The target is a bacterial tetratricopeptide repeat protein.

Target sequence: MIRRVATVVVALALLGCSCAGREASKAIEKADRAYQAEQYDQARAGYEEVLRRWPNSDAAIRAEEGLERLAKVGATPTPDSP

Starting antibody Fv, numbered sequentially along each chain: VH: QVQLQESGAELVRPGASVKLSCKASGYTFGNDDINWVKQRPGQGLEWIGNIDLDSGDTNYNQKFKDKATLTVDKSSNTAYIQLSSPTSEDSAVYYCTRTYLGIFYWGQGTTLTVSA VL: DIQLTQSPALMSASPGEKVTMTCSASSSVHLFYWYQQKPRSSPKPWIYLKSNLASGVPARFSGSGSGTSYSLTISSMEAEDAATYYCQQESYYRSTFGGGTKLELK

Here is the predicted structure of the unmutated complex.
Amino acid sequence: MIRRVATVVVALALLGCSCAGREASKAIEKADRAYQAEQYDQARAGYEEVLRRWPNSDAAIRAEEGLERLAKVGATPTPDSP
Amino acid sequence: QVQLQESGAELVRPGASVKLSCKASGYTFGNDDINWVKQRPGQGLEWIGNIDLDSGDTNYNQKFKDKATLTVDKSSNTAYIQLSSPTSEDSAVYYCTRTYLGIFYWGQGTTLTVSA
Amino acid sequence: DIQLTQSPALMSASPGEKVTMTCSASSSVHLFYWYQQKPRSSPKPWIYLKSNLASGVPARFSGSGSGTSYSLTISSMEAEDAATYYCQQESYYRSTFGGGTKLELK
Repeated sequence: MIRRVATVVVALALLGCSCAGREASKAIEKADRAYQAEQYDQARAGYEEVLRRWPNSDAAIRAEEGLERLAKVGATPTPDSP
Repeated sequence: QVQLQESGAELVRPGASVKLSCKASGYTFGNDDINWVKQRPGQGLEWIGNIDLDSGDTNYNQKFKDKATLTVDKSSNTAYIQLSSPTSEDSAVYYCTRTYLGIFYWGQGTTLTVSA
Repeated sequence: DIQLTQSPALMSASPGEKVTMTCSASSSVHLFYWYQQKPRSSPKPWIYLKSNLASGVPARFSGSGSGTSYSLTISSMEAEDAATYYCQQESYYRSTFGGGTKLELK
């Protein structure tokens, strides 16, 4: 009986922590999908948003790696200038 | 292309509320924040805060929470900064900035002079 | 908020000298930028996302660093490089700027 209470508390804690983590995971996965589709400006904007919104998350580490990959393939931002 | 057009220079008396504008045009990806930056003569850059042009959500530097109020008019894509109870310490150039793909674009700056 | 500390506050260099200035963050940052500003002008984007040169910036400039420690380097000083340089970071939609490094031609 006492062991079952501990299990429920752990499960509820995991559920409570997933809301912000789920949002960050969706955002990084969307940015990675854009990268795989060679939509590099969209991927860059997605990675930057993850870094801006969730800088202390696991998704931020993946976003940094994504920006490094963009630099390695020679993808540069399309300039917004004449 | 991203452009920021700020209102013209202002001369005000101490205590007379003032409102500066920044009209944004051009295309962005995702983040649509207008940031406001203060620079006193011969001094460095201070971030005041920002406002999302779509949602109106704001973030403020705590130093400026009681001095500055950021608003937006979504129909004209214009952001505003209102300075309450201006003093000579508020005399500065005020810039608005907007990011585009990791680059911050800057307006030309609006000079505010608060006369004695 | 994350504090950025630039060093030195003031420096000078002769034409052809290598110039290095630094920016230290009070905690680790990801979105990091450099600006050049000359008198009576708005700051200009110079280096974005740590090491990428903005459009029109000469190849003699470079940016490096990660985490809490960043540098801007000019491989060979030119007269037009005399300016004040600012670093900036962004986290949680909040920005901070360094105090600036004024670079003068010797």

Every structure and outcome here is a model's computed view of the interface, and none is a laboratory measurement.

What happens to binding if we go with VL Y92G?

Prediction: very little; it is roughly unchanged. In CDR-L3, Y92 rests against target P55 and hydrogen-bonds to N56. Glycine gives up both but keeps the backbone hydrogen bond to target R52. The binder repositions, bringing VH V2 to target P79 and VH Y100 to D41 and T78, which may offset the loss. The starting design remains the parent, the best design so far and the basis for the next mutant.

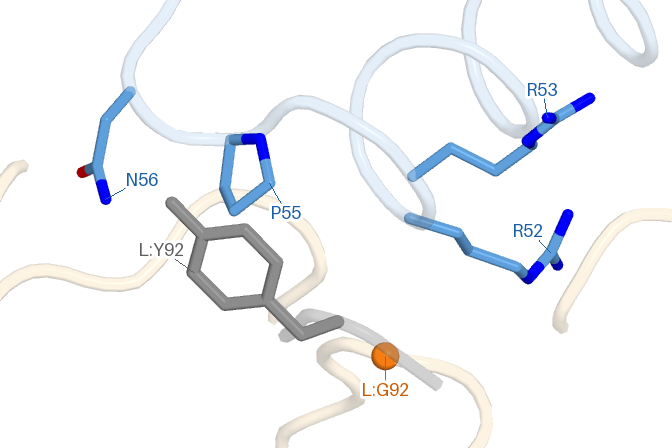
VL Y92G near target R52, R53, P55 and N56, with the old side chain grey, the new one orange and target residues blue. Each close-up shows one of several predicted models, with close polar atoms joined by dashes; some don't hold up in repeat predictions, and the text doesn't count them.

Do VH D33E and VL E90D together bring about stronger binding than the parent's?

Prediction: yes, stronger binding results. VH D33 in CDR-H1 has no stable contact with the target, whereas glutamate, one methylene longer, forms a salt bridge with target R52. In CDR-L3, the shorter VL D90 keeps the packing and salt bridge that E90 has with that same arginine. Pairing its positive charge with acids from both chains plausibly explains the gain, though neither substitution is tested alone. This mutant becomes the parent.

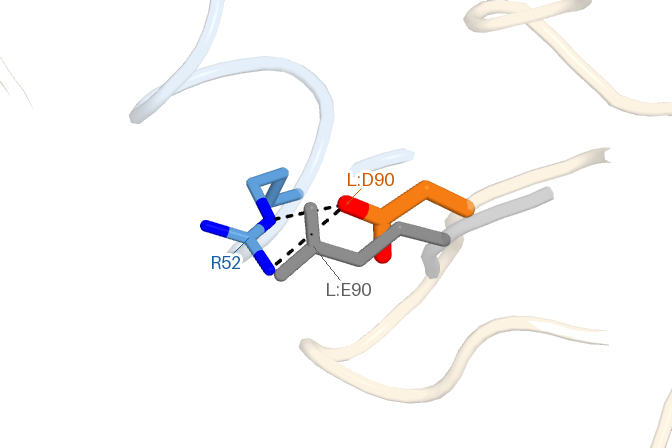
VL E90D beside target R52.

How would you characterise the effect of VH L101W on binding?

Prediction: highly favourable; binding improves greatly. In CDR-H3, L101 lies against target D41 and R44. Tryptophan keeps R44, reaches L67, L70, A71, T78 and P79, and hydrogen-bonds to the backbone of P77. Its broad ring seems well suited to bridging a hydrophobic helical patch and the target's proline-rich tail.

The binder also resettles. VH Y100 gains target R44, VH I103 gains P79, and VH Y105 hydrogen-bonds to the backbone of D80. It loses the packing of VH F29 against target D41 and of VL H30 against E64, plus the hydrogen bond from VL Y93 to E49. W101 joins E33 and D90 in the new parent.

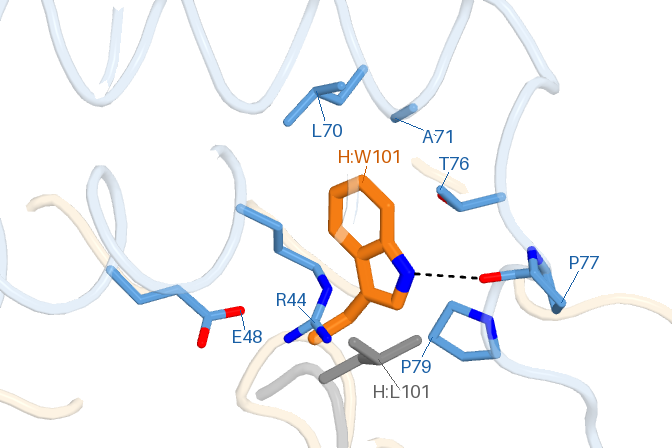
VH L101W among target R44, L70, A71, P77 and P79.

Does VL L31F strengthen the binder's hold on the target?

Prediction: no, binding gets much weaker. L31 in CDR-L1 nestles against target L51 and R52. With phenylalanine, the model cannot place the binder reliably, so there are no new contacts to read. A rigid ring may fit poorly where leucine sits. We keep the parent.

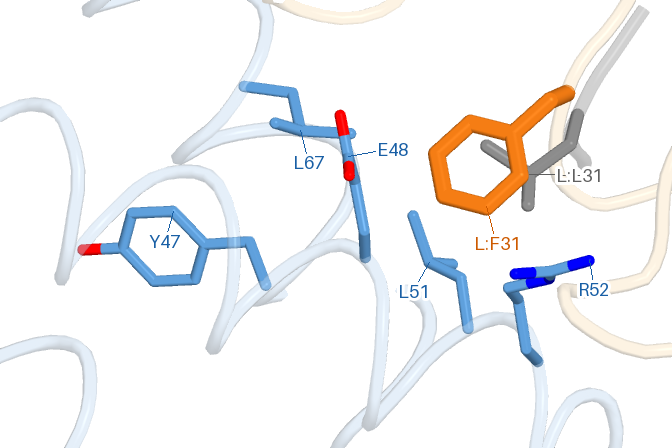
VL L31F, overlaid on the parent's pose, near target E48, L51, R52 and L67.

What happens to binding with VL L31I?

Prediction: it weakens sharply. Isoleucine matches leucine in size and hydrophobicity but branches closer to the backbone, and again no dependable complex emerges. Taken with phenylalanine, this suggests that the surface at target L51 and R52 selects for shape as well as hydrophobicity. L31 stays.

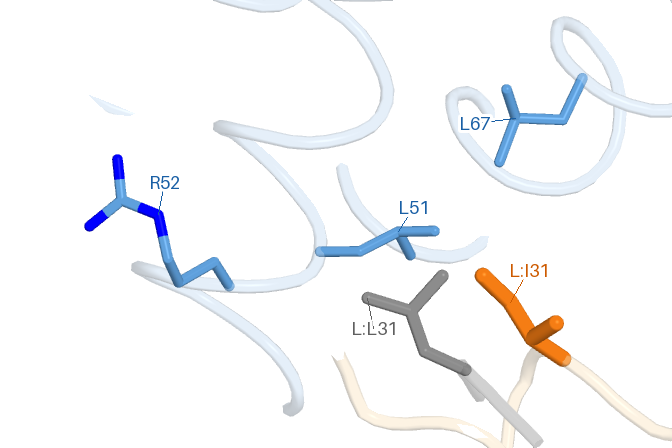
VL L31I near target L51, R52 and L67.

Does VL D90W give stronger binding than the parent?

Prediction: no, binding is far weaker. D90 sits against target R52 and forms a salt bridge with it. Tryptophan can stack on arginine in principle, but here it leaves the binder's position uncertain. Lost charge and added bulk are both plausible causes. D90 stays.

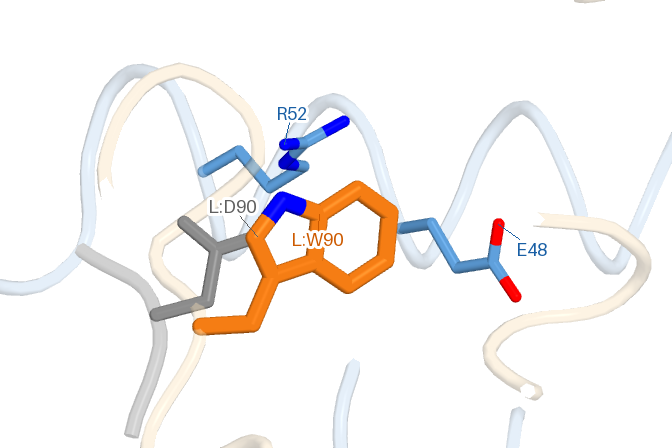
VL D90W, overlaid on the parent's pose, near target E48 and R52.

How should we describe the effect of VH Y100Q with VL Y48I?

Prediction: very unfavourable; binding suffers badly. VH Y100 in CDR-H3 contacts target R44, P77 and T78 and hydrogen-bonds to the P77 backbone, while glutamine makes no lasting contact. VL Y48, a framework residue, lies against target T78 and P79, while isoleucine only grazes P77.

As the binder moves, VH F29 and W101 meet target D41, and W101 leaves L67, L70 and A71. Aromatic rings often stack well on proline, so the tyrosines may steady the tail, but we cannot divide the loss between them. The parent stands.

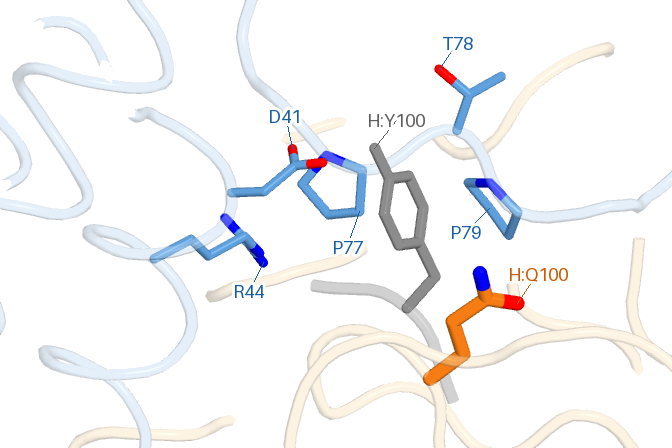
VH Y100Q near target D41, R44, P77, T78 and P79.

Does VL H30F tighten the hold on the target?

Prediction: no, it loosens it greatly. H30 in CDR-L1 fits against target L51, P55 and A60, and hydrogen-bonds to E64 and the P55 backbone. Phenylalanine gives no trustworthy arrangement of the complex. It offers a ring without histidine's nitrogens, so the missing hydrogen bonds are a likely cause. H30 stays.

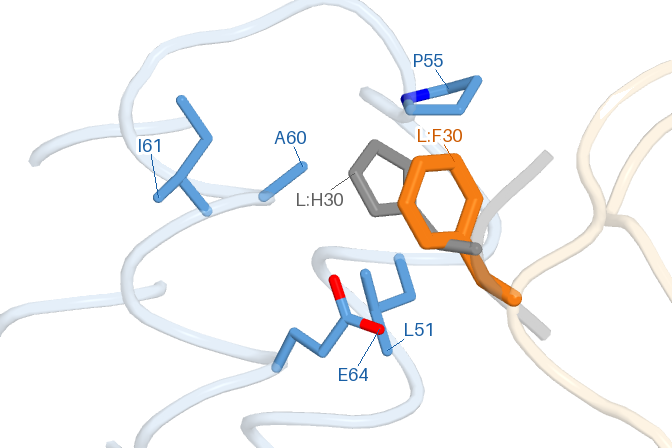
VL H30F among target L51, P55, A60, I61 and E64.

What happens if we combine VH Y100V and VL Y48M?

Prediction: binding falls steeply. Valine only brushes target P77, and methionine loses the tyrosine's contact with T78 and P79. The binder moves, and VH W101 again abandons target L67, L70 and A71, this time for D41 and A75. These hydrophobic side chains apparently cannot replace the pair of rings, which may help position W101. Neither substitution is kept.

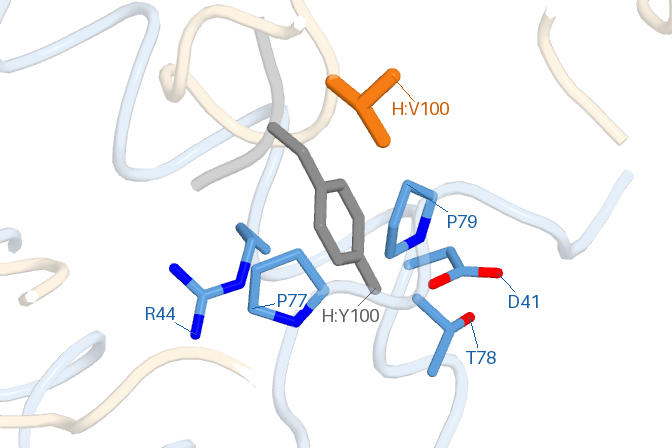
VH Y100V near target D41, R44, P77, T78 and P79.

Do VH G102K and VL A54W produce stronger binding than the parent's?

Prediction: no, binding weakens. VH G102 in CDR-H3 hardly meets target E48, while lysine reaches L51. VL A54 in CDR-L2 lies against target P79 and D80, while tryptophan contacts P77 instead.

In the altered arrangement, VH D52 takes over from VH E33 in pairing with target R52. VH W101 gains a backbone hydrogen bond to target E48, and VL H30 regains packing against E64, but W101 loses P79 and its hydrogen bond to P77. The added bulk may unsettle the tail, though either substitution could be responsible. The parent stays.

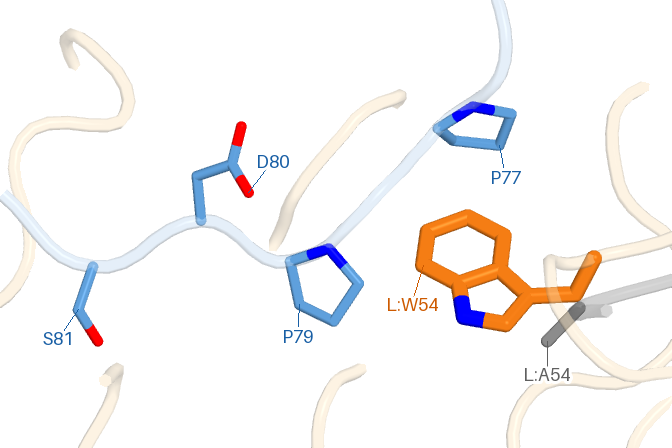
VL A54W beside target P77, P79, D80 and S81.

How would you characterise the effect of VH N50I?

Prediction: strongly unfavourable. N50 in CDR-H2 has only a glancing contact with target R52, and isoleucine has no steady one. Yet the binder shifts: VH Y100 loses target R44, VH W101 trades L67 and L70 for Y40, and VH F29 meets D41 and Q42. The contacts of N50 itself do not explain so large a drop; it may support neighbouring loops. N50 stays.

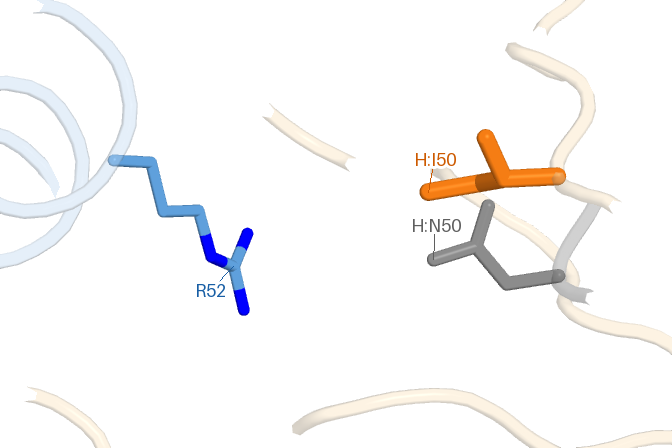
VH N50I near target R52.

Does VL Y92V strengthen the binder's grip?

Prediction: no, binding gets much weaker. Y92 contacts target P55 and hydrogen-bonds to N56 and the R52 backbone, and with valine the model finds no convincing placement. Recall that glycine was tolerated in the starting design, so losing the ring is an incomplete explanation. Valine's branching may strain the loop, or this parent may depend more on the tyrosine. Y92 stays.

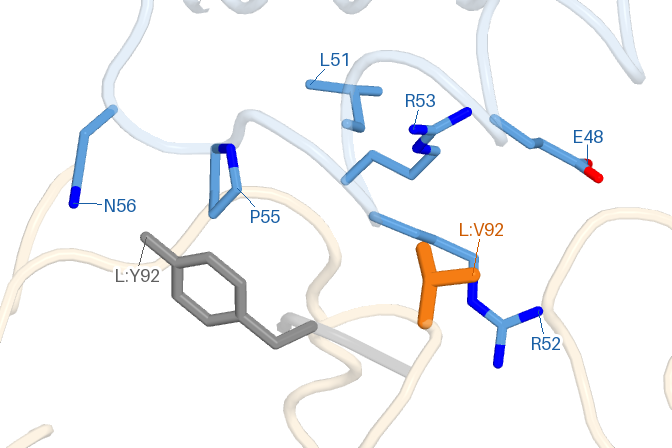
VL Y92V, overlaid on the parent's pose, near target R52, R53, P55 and N56.

What happens to binding if we choose VL D90Y?

Prediction: it drops sharply. Tyrosine's hydroxyl can hydrogen-bond but cannot replace the salt bridge to target R52, and the complex is left unresolved. Both acids work here in the model and both aromatics fare poorly, suggesting a need for negative charge, modest size or both. We keep D90.

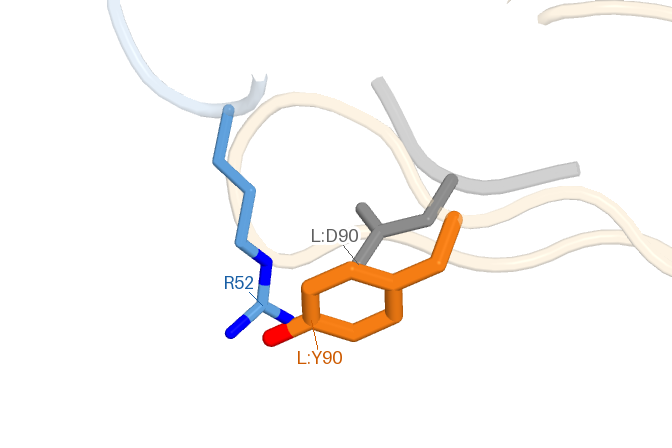
VL D90Y, overlaid on the parent's pose, beside target R52.

Does VL L49N lead to stronger binding than the parent's?

Prediction: no, binding weakens greatly. L49 in CDR-L2 makes a hydrophobic contact with target L67, whereas polar asparagine only skims R44 and L67. The binder moves, and although VL H30 gains packing against target E64, VH Y100 loses R44 and VH W101 loses L67 and A71. L49 probably completes the hydrophobic patch around the tryptophan, and it stays.

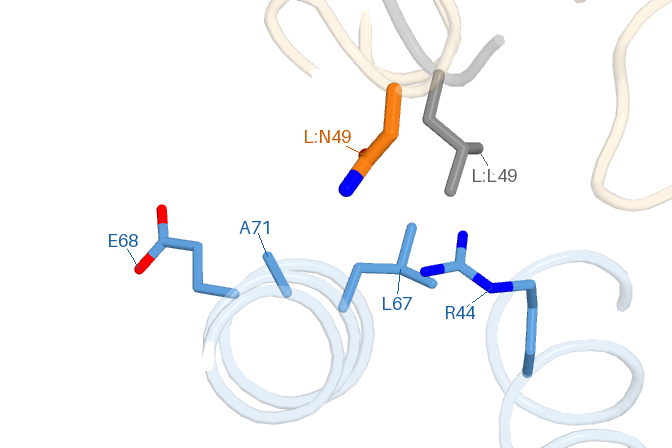
VL L49N near target R44, L67, E68 and A71.

How should we describe the effect of VH Y100D with VL Y92N?

Prediction: very unfavourable. These substitutions remove the ring lying against target R44, P77 and T78 and the ring lying against P55. Aspartate might seem a partner for R44, but no reliable complex forms in the model. With separate parts of the interface changed together, we cannot say which matters more. The parent stands.

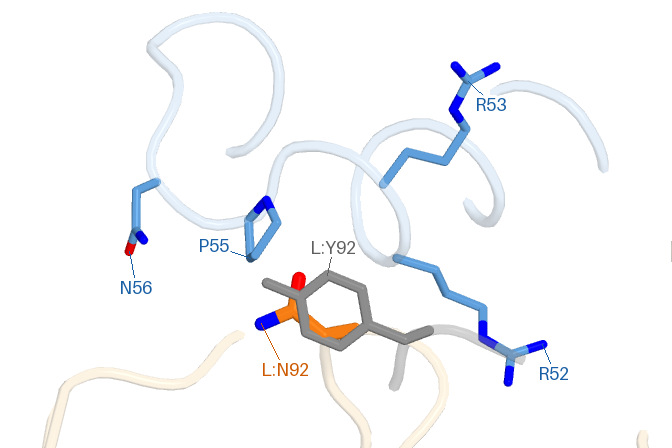
VL Y92N near target R52, R53, P55 and N56.

Do VL L31A and VL Y48L strengthen the hold on the target?

Prediction: no, binding is far weaker, and the binder's placement is unclear. Alanine offers less surface than leucine to target L51 and R52, and leucine at 48 lacks the flat face that tyrosine presents to T78 and P79. Either change could cost packing. Neither is carried forward.

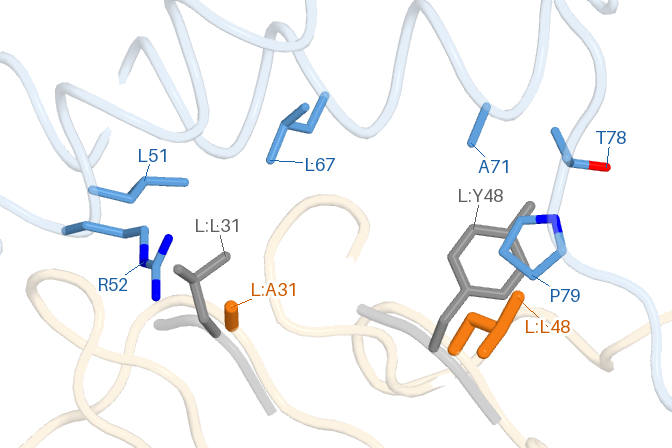
VL L31A and Y48L, overlaid on the parent's pose, near target L51, R52, T78 and P79.

What happens when VL L31I is paired with VL Y92N?

Prediction: binding gets much weaker, with no well-defined complex. In the parent, both positions contact target R52, with L31 also against L51 and Y92 against P55 and N56. L31I alone already causes a large predicted loss, so we learn only that asparagine does not rescue it. The parent is retained.

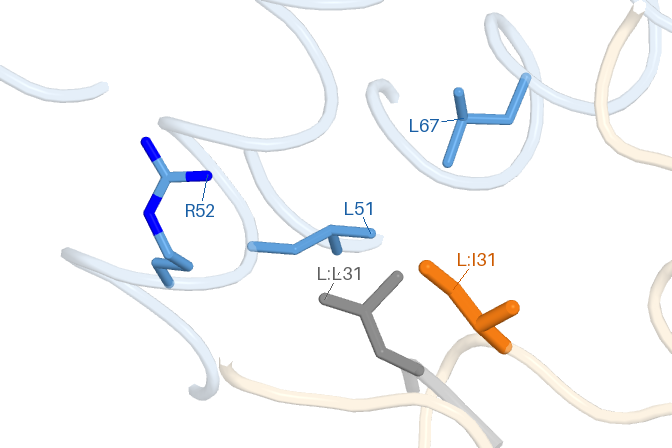
VL L31I near target L51, R52 and L67.

Do VH F29G and VL Y48Q bring about stronger binding than the parent's?

Prediction: no, binding weakens greatly, and the model cannot settle on a complex. VH F29 in CDR-H1 is only at the fringe of target R44, though its ring may brace its own loop. Glutamine at VL 48 removes the ring against target T78 and P79. Every mutant that replaces Y48 fares poorly, but each also carries another substitution. We keep the parent.

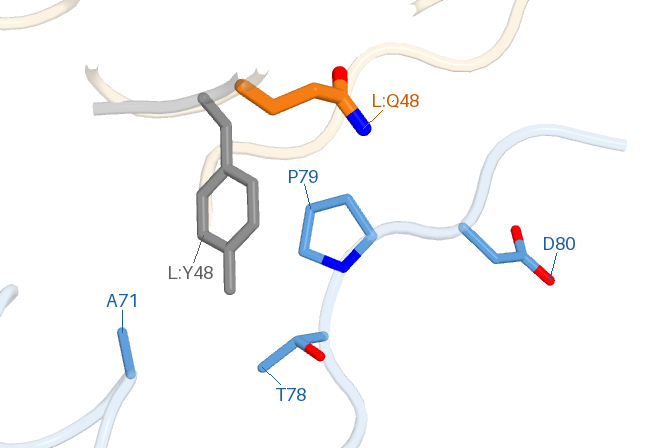
VL Y48Q, overlaid on the parent's pose, near target A71, T78, P79 and D80.

The best design overall carries VH D33E, VH L101W and VL E90D. It has a confidently modelled interface and is predicted to bind far better than the starting design.

Its sequence: VH: QVQLQESGAELVRPGASVKLSCKASGYTFGNDEINWVKQRPGQGLEWIGNIDLDSGDTNYNQKFKDKATLTVDKSSNTAYIQLSSPTSEDSAVYYCTRTYWGIFYWGQGTTLTVSA VL: DIQLTQSPALMSASPGEKVTMTCSASSSVHLFYWYQQKPRSSPKPWIYLKSNLASGVPARFSGSGSGTSYSLTISSMEAEDAATYYCQQDSYYRSTFGGGTKLELK

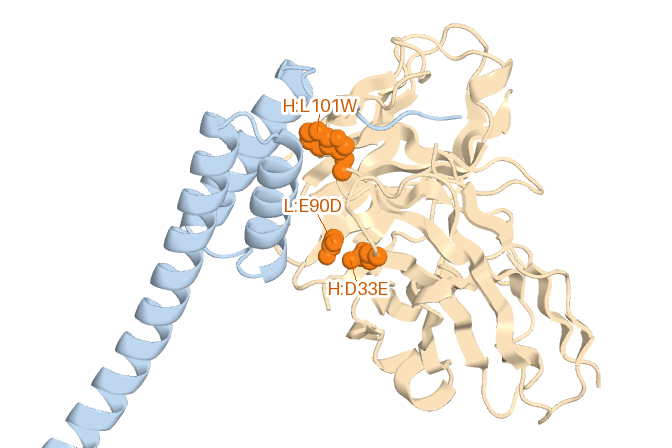
The final complex, with the target pale blue, the binder pale orange and side chains that differ from the start shown as orange spheres.

So what does this target want from a binder? The predictions favour tryptophan at VH 101, bridging target L67, L70 and A71 and the tail at P77 to P79, with hydrophobic VL L49 also against L67. They favour acids around target R52, namely VH E33 and VL D90. Near target L51 and P55, they favour leucine's shape at VL 31 and histidine's hydrogen-bonding ring at VL 30.

They also support keeping the tyrosines at VH 100 and VL 48 against the tail, though neither is changed alone, and at VL 92, where the evidence is mixed. VL K50 pairs with target E64, VL N52 hydrogen-bonds to E68, and VL S55 and nearby framework residues hold the end of the tail, but these contacts are untested.

The predictions argue against aromatics at VL 90, phenylalanine at VL 30 or 31, isoleucine at VL 31, valine at VL 92, asparagine at VL 49, and adding bulk at VH 102 and VL 54 together. They also favour keeping VH N50, whose replacement is costly although it scarcely meets the target.